Biochemist: The target is a putative transglycosylase from a viral metagenome, possibly just one domain of it: MLLTKRQKIIQAKIKKVAKLFDIDPQWAVAIAMTESSLGEKQLSPTGCRGVFQMSSIAMKDLLQEMEKQDDDLIDIACGVGFLRLLLRRWKTVDEATLRFCNPKDRDFYLKRVQNYMESLNKGE

The starting minibinder is: DEEEEEELQLFKNYFTVVFRERAKKIREENKGLDPDEILKLLVKYSIKTEEEFDEEFEEGDLDLIRKFLN

In silico complex, binder last:
Amino acid sequence: MLLTKRQKIIQAKIKKVAKLFDIDPQWAVAIAMTESSLGEKQLSPTGCRGVFQMSSIAMKDLLQEMEKQDDDLIDIACGVGFLRLLLRRWKTVDEATLRFCNPKDRDFYLKRVQNYMESLNKGE
Amino acid sequence: DEEEEEELQLFKNYFTVVFRERAKKIREENKGLDPDEILKLLVKYSIKTEEEFDEEFEEGDLDLIRKFLN
């Protein structure tokens, strides 16, 4: 898989954070690829923001005050921390993946994440 | 369905607000630490609170979450 310089920087940050949370780094990167193209699309049409799309427009006033202190590292830590919570709660990577966001087509979302994980493993 | 989708989004929003409030507090209480050390503290406390989130996000707590967010 070919990644831009910006994506490689985000990928490295995600792997660092994932190791601290004891989360599979490739899974975390694959989720971020699916959610934001590994940081290239940090604002979605539905109003989600960030590498892992954890912030939403519905929380705009609260998040706006907090965002002045934000950087990519905190956004990434939030997303990976949520992955850890999901994995503990739903027990498997596949079930946790399906609950990270509520996709219209769960099989398609899960397959995209799995394909990114496979592609990222080849690139290492 | 739409109700399940709303519940997952509320759960995600609640986690995000709590996580960011904790990150703010850790930064304020530990001025002078570099970002890597702040991250290690954040990870430590996030792991500690996972049991609290499991208990709060059982079915039946959605009204409390809605009040917290709005």

Structural biologist: Every structure here, and every gain, loss or tie in binding, is computed rather than measured.

Biochemist: Does F19N/K24E/D54E tend to improve or spoil binding?

Structural biologist: It tends to spoil it, in the predictions. The binder's Phe19, in helix 1, rests on the target's Ala77 and Cys78, whereas asparagine only grazes Cys78. Positions 24 and 54 have little contact before or after. Lost hydrophobic cover is the likeliest cause, though the mutations aren't separated.

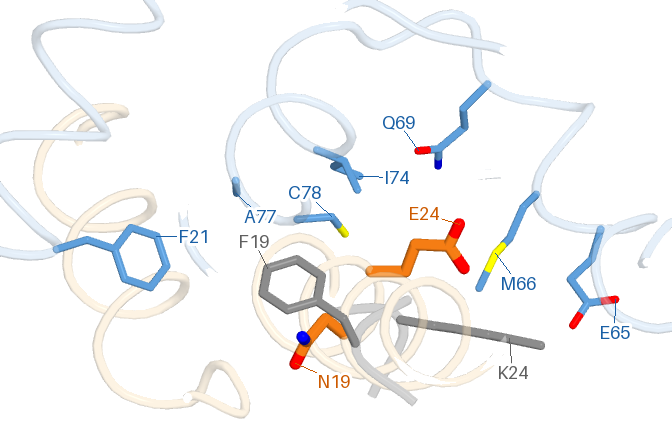
F19N and K24E near the target's Ala77, Cys78 and Met66, with old side chains gray, new ones orange and target residues blue. In every panel, a dashed line is a polar contact in that particular model; the text goes by what most predictions agree on, which may be fewer bonds.

Biochemist: How's binding affected by R27K/S46R/F53W?

Structural biologist: Very negatively, by prediction, and no reliable complex emerges. In the current lead, Arg27 pairs with the target's Asp71 and hydrogen-bonds to its Gln69 backbone. On helix 2, Ser46 and Phe53 touch the target's Phe21 and Leu85. Larger side chains may not fit there, but any of the mutations could be responsible.

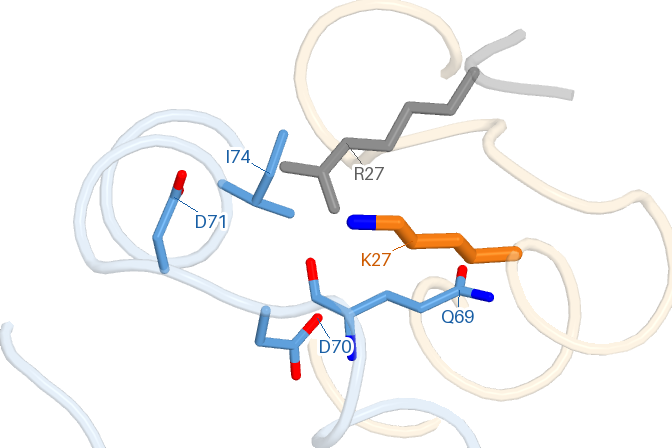
R27K, superimposed on the earlier design's pose, beside the target's Gln69, Asp71 and Ile74.

Biochemist: What's your best estimate for E4M/N13G/F19L: stronger, weaker or preserved binding?

Structural biologist: Weaker, by this estimate. The binder's Met4 cannot keep glutamate's salt bridge to the target's Arg106, and Gly13 nearly lets go of the target's Met59. Leu19 holds the target's Cys78 but not Ala77, hinting again that phenylalanine's broad ring is useful.

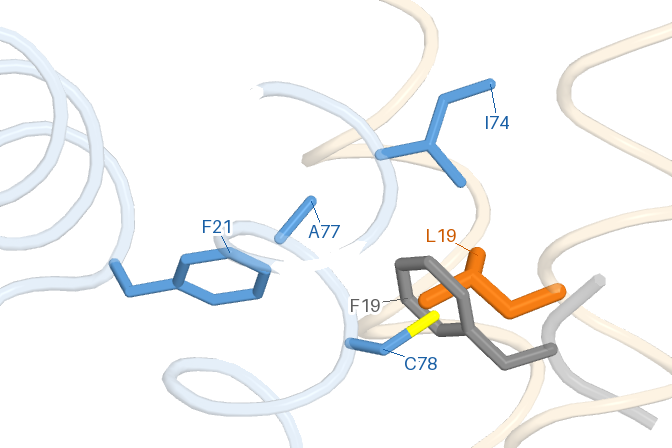
F19L next to the target's Ala77 and Cys78.

Biochemist: Is E50D harmful or helpful to the complex?

Structural biologist: Helpful, as modelled, and it becomes the current lead. Glu50, in binder helix 2, forms salt bridges with the target's Arg84 and Arg88. The shorter aspartate keeps the Arg84 bridge, gives up Arg88 and settles against Leu85. It may fit more snugly, though the contacts don't fully explain the gain.

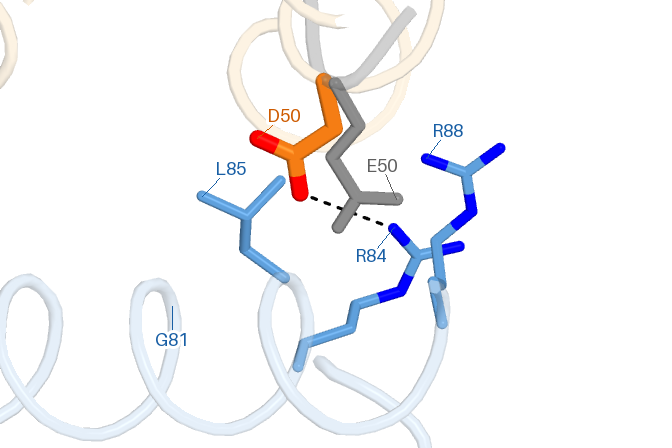
E50D among the target's Arg84, Leu85 and Arg88.

Biochemist: What's the verdict on V43T/L62Q/N70D?

Structural biologist: Unfavourable, with weaker predicted binding. Like valine, the binder's Thr43 meets the target's Leu20 and Phe21, but it brings a hydroxyl to a greasy patch, and nearby Ser46 and Ile47 lose Phe21. Binder positions 62 and 70 stay off the interface, although a polar residue at 62 could unsettle the fold.

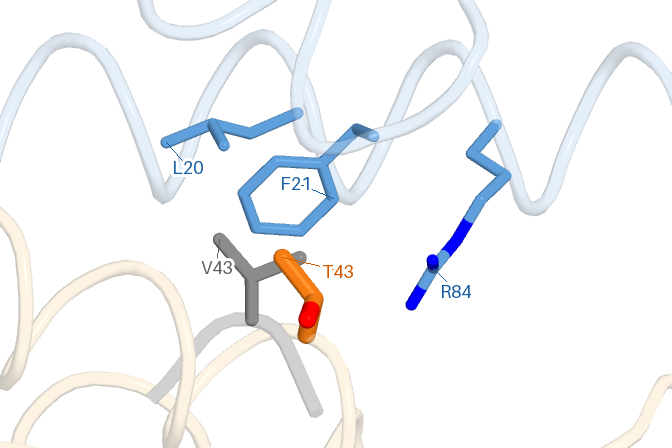
V43T facing the target's Leu20 and Phe21.

Biochemist: Is K12I/D50L/I65Q predicted to bind less well than the current lead?

Structural biologist: Yes, far weaker binding is predicted, with no dependable docking. The binder's Lys12 lies along the target's Met54 and Phe82 and hydrogen-bonds to the Phe100 backbone. Isoleucine's side chain cannot make that bond, nor can Leu50 form a salt bridge with the target's Arg84. Binder position 65 has no lasting contact to lose.

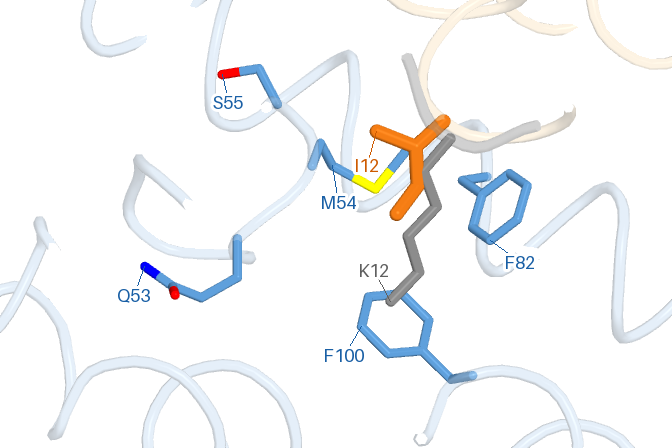
K12I, placed on the earlier design's pose, near the target's Met54, Phe82 and Phe100.

Biochemist: Could you tell me whether E5T/L39K/F53K improves or spoils binding?

Structural biologist: It is predicted to spoil it badly, leaving the binder's placement uncertain. In the current lead, Glu5 touches the target's Asn102, Leu39 its Val17 and Leu20, and Phe53 its Leu85. The lysines put charge where helix 2 meets hydrocarbon, which is probably costly.

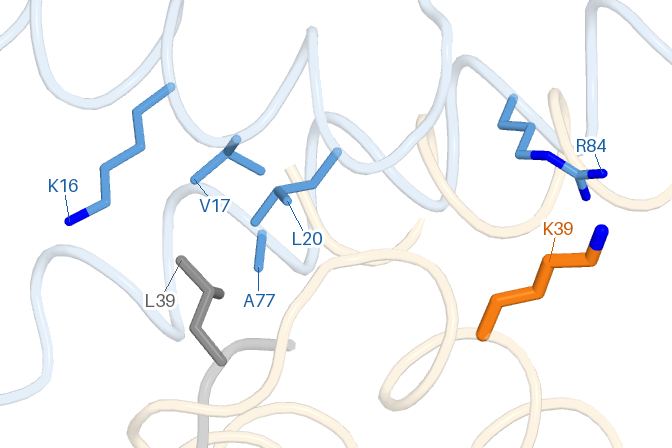
L39K, overlaid on the earlier design's pose, by the target's Val17 and Leu20.

Biochemist: How does L8W/V43I/F68W affect binding?

Structural biologist: Negatively, and by a large computed margin. The binder's Trp8 covers the target's Arg99 and Asn102 better than leucine does, Ile43 keeps valine's partners, and Trp68 stays clear of the target. Yet the binder's Glu5, Lys40 and Ile47 lose contacts, so the added bulk may disturb how the helices sit.

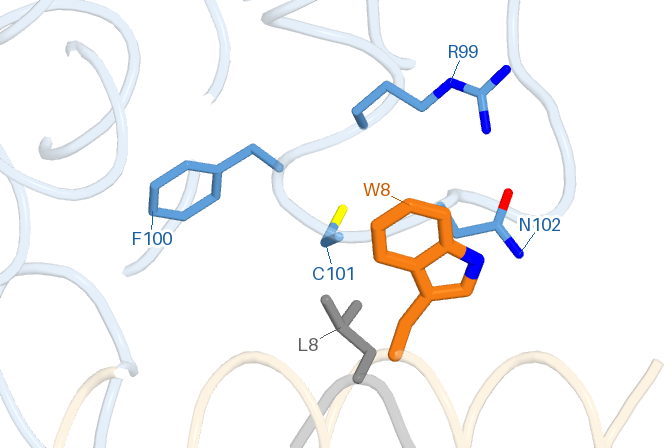
L8W alongside the target's Arg99 and Asn102.

Biochemist: Would you estimate that K12E strengthens, weakens or preserves binding?

Structural biologist: Weakens it greatly, by this estimate. The binder's Glu12 still lies against the target's Met54 and Phe82, but its hydrogen bond to the target's backbone moves from Phe100 to Ser55. Lysine's amine can donate to a backbone carbonyl and a carboxylate cannot, so I infer that this site wants a long, positive donor.

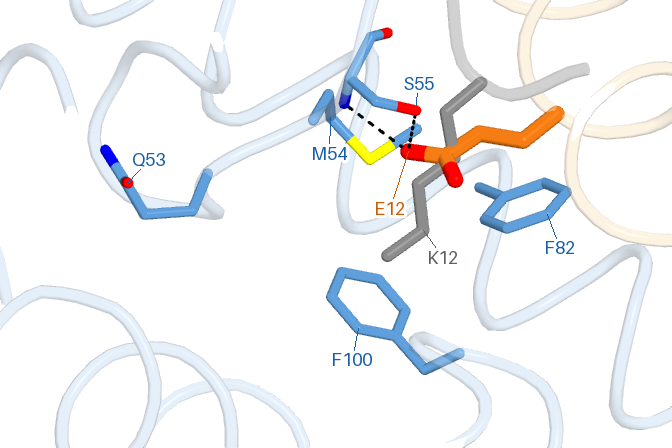
K12E amid the target's Met54, Ser55, Phe82 and Phe100.

Biochemist: Does F15K/E21M/F68E harm or help the complex?

Structural biologist: It harms it severely in the prediction, which finds no convincing arrangement. The binder's Phe15 nestles among the target's Met54, Cys78, Gly81, Phe82 and Leu85, an unwelcoming place for a charge. That is my main suspect, though Glu21, which touches the target's Met66, and the noncontacting Phe68 change too.

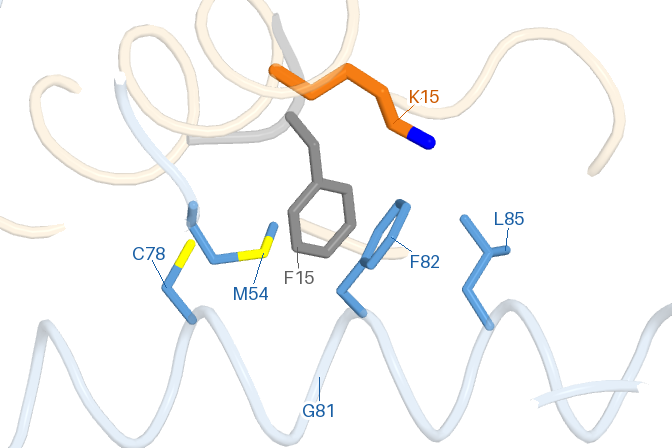
F15K, set on the earlier design's pose, among the target's Met54, Cys78, Gly81, Phe82 and Leu85.

Biochemist: And the verdict on S46Y?

Structural biologist: Strongly unfavourable for predicted binding. Serine touches only the target's Phe21, while tyrosine also reaches Arg84 and hydrogen-bonds to the Gly81 backbone. But the binder's neighbouring Ile47 loses Phe21. Despite the extra contacts, a big side chain may wedge helix 2 out of place, which would fit the arginine variant too.

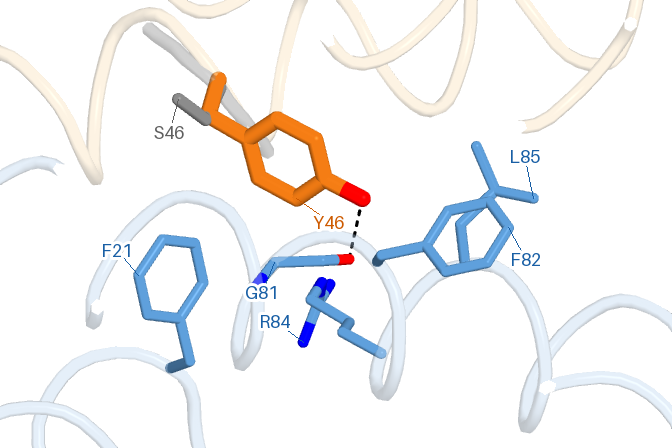
S46Y with the target's Phe21, Gly81 and Arg84.

Biochemist: Is Q9N/R20I/I47F expected to bind less well than the current lead?

Structural biologist: Yes, weaker binding is expected. At binder position 20, isoleucine keeps the target's Met66 and adds Leu62, but forfeits arginine's salt bridge to Asp75. Phe47 loses isoleucine's packing on the target's Phe21 and Arg84, making a backbone hydrogen bond to Arg84 instead. Position 9 loses only a faint touch, but the binder's Lys12 also drops its bond to the target's backbone, so the blame can't be assigned.

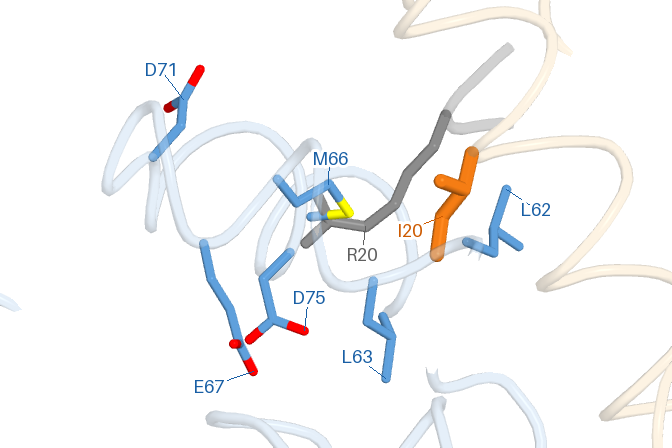
R20I near the target's Leu62, Met66 and Asp75.

Biochemist: Does F53Y tend to improve binding or spoil it?

Structural biologist: It tends to spoil it, and heavily, in the model. The binder's Phe53 leans on the target's Leu85, while tyrosine holds no stable contact. Perhaps the hydroxyl has no room or partner. The variants carrying tryptophan or lysine here also suggest a narrow tolerance.

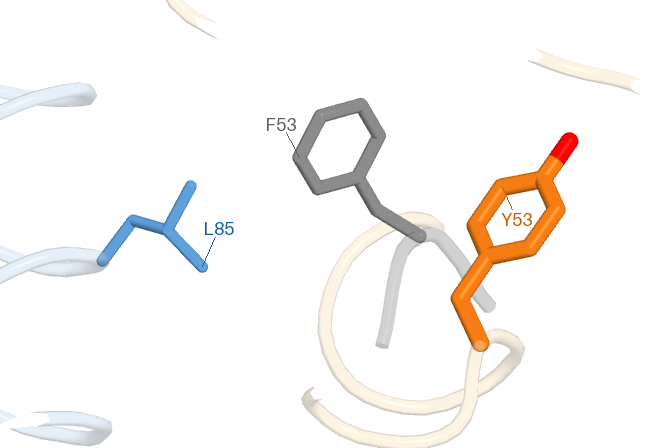
F53Y beside the target's Leu85.

Biochemist: How's binding affected by F15Y/T16A/D50E?

Structural biologist: Positively, by prediction, so this is now the current lead. The binder's Tyr15 keeps the target's Cys78, Gly81, Phe82 and Leu85 but leaves Met54. Ala16 rests against Met54, giving up threonine's hydrogen bond to that backbone and its contact with Cys78. The restored Glu50 pairs with the target's Arg84 and touches Leu85, while Glu51 gains packing on Arg88. This variant alone can't apportion the credit.

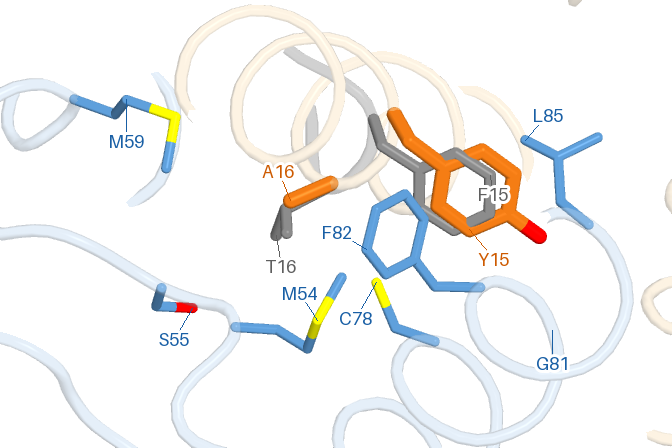
F15Y and T16A by the target's Met54, Cys78, Gly81, Phe82 and Leu85.

Biochemist: By your best estimate, does Y15F strengthen, weaken or preserve binding?

Structural biologist: Weakens it sharply, by this estimate. That isolates tyrosine's hydroxyl as important alongside the binder's Ala16 and Glu50. Both rings touch the same target residues, and although the binder's Lys40 and Glu51 lose packing, other contacts appear. The contacts don't explain so large a drop.

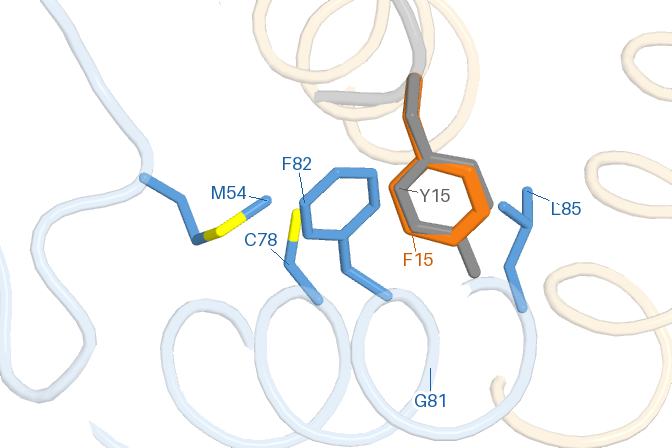
Y15F against the target's Cys78, Gly81, Phe82 and Leu85.

Biochemist: Is F11I/Y15Q/E21Y helpful or harmful?

Structural biologist: Harmful, as computed. The binder's Phe11 covers the target's Phe82 and Leu85, whereas isoleucine merely brushes Phe82. Gln15 hydrogen-bonds to the target's Cys78 backbone and touches Met54 and Phe82, but loses Gly81 and Leu85. Tyr21 gains packing on the target's Leu62, apparently too little to offset the missing rings.

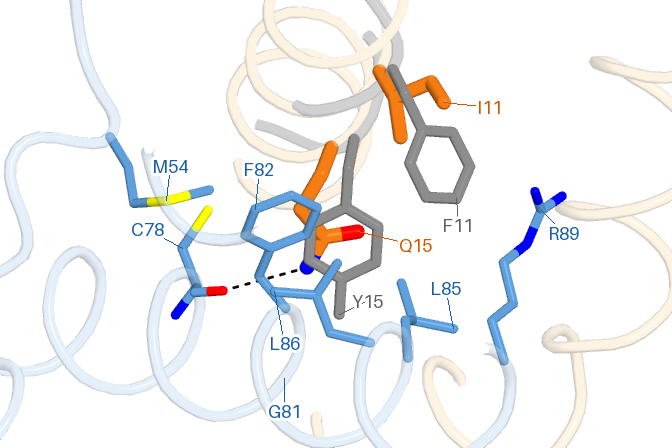
Y15Q and F11I around the target's Cys78, Phe82 and Leu85.

Biochemist: What's the verdict on V17D/E21W/I47E?

Structural biologist: Unfavourable, with much weaker predicted binding. The binder's Val17 sits on the target's Met59 and Leu62, but aspartate shifts to Ile57, and Trp21 takes up Met59. Glu47 loses the target's Phe21 and scarcely reaches Arg84. Replacing hydrophobic contacts with carboxylates plausibly accounts for the loss.

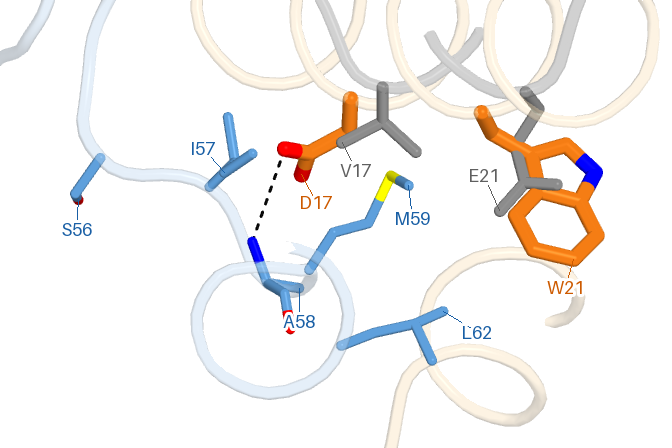
V17D and E21W near the target's Ile57, Met59 and Leu62.

Biochemist: Would I47K be predicted to bind less well than the current lead?

Structural biologist: Yes, weaker binding is predicted. The binder's Lys47 keeps the target's Phe21 and Arg84, adding a salt bridge to Asp22 and a hydrogen bond to the Leu20 backbone. However, its charge sits close to Arg84, and repulsion may outweigh those gains. With phenylalanine and glutamate also in losing variants, an uncharged aliphatic side chain seems the best fit.

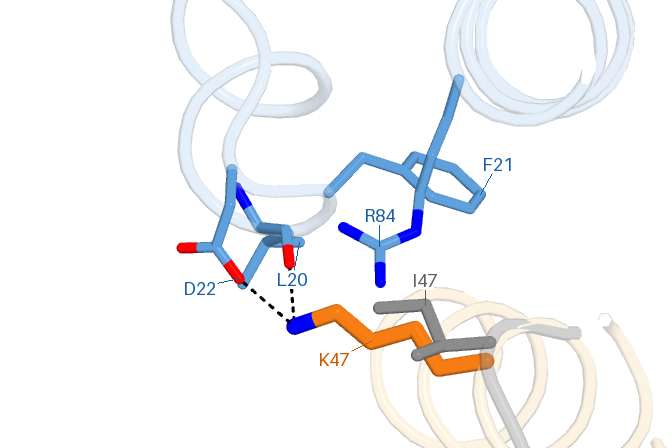
I47K among the target's Leu20, Phe21, Asp22 and Arg84.

Biochemist: Does E51L/D54E/E58Q tend to improve or spoil binding?

Structural biologist: It seems to do neither in the predictions, so the current lead stays. The binder's Glu51, Asp54 and Glu58, on helix 2, form salt bridges with the target's Arg88 or Arg89. All of these vanish, while Glu54 picks up the target's Leu85. The bridges may be worth little, or the new packing may compensate.

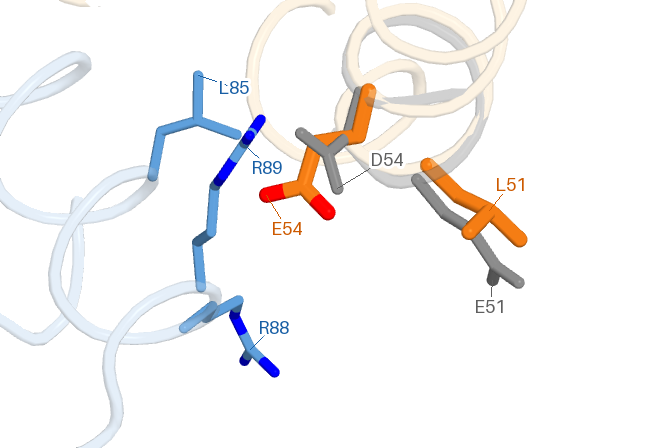
D54E and E51L near the target's Leu85, Arg88 and Arg89.

Biochemist: Which design is best overall?

Structural biologist: The one from F15Y/T16A/D50E. Since D50E undoes E50D, it differs from the start only by F15Y/T16A. It is predicted to bind far better than the start, with a confidently modelled interface: DEEEEEELQLFKNYYAVVFRERAKKIREENKGLDPDEILKLLVKYSIKTEEEFDEEFEEGDLDLIRKFLN

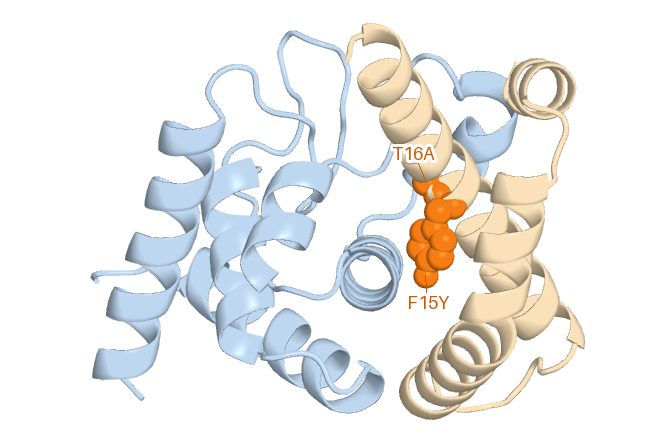
The final complex, with the target pale blue, the binder pale orange and side chains that differ from the start as orange spheres.

Biochemist: So what does this target want from a binder?

Structural biologist: The predictions favor a hydrophobic face on two helices. On binder helix 1, that means Tyr15, paired with a small Ala16, and phenylalanines at 11 and 19, covering the target from Ala77 to Leu85, with Val17 on its Met59 and Leu62. The binder's Lys12 should reach the target's Phe100 backbone, and Arg20 its Asp75.

On helix 2, they favor aliphatic residues at 39, 43 and 47 against the target's Val17, Leu20 and Phe21, a small residue at 46, an acid at 50 for the target's Arg84, and phenylalanine at 53. The acids at 51, 54 and 58 look more negotiable.

The evidence is firmest for binder positions 12, 15, 46, 47, 50 and 53, each changed alone. The predictions argue against charges on the hydrophobic patches, reversing the charge at 12, bulk at 46, and either removing the hydroxyl at 15 or adding one at 53.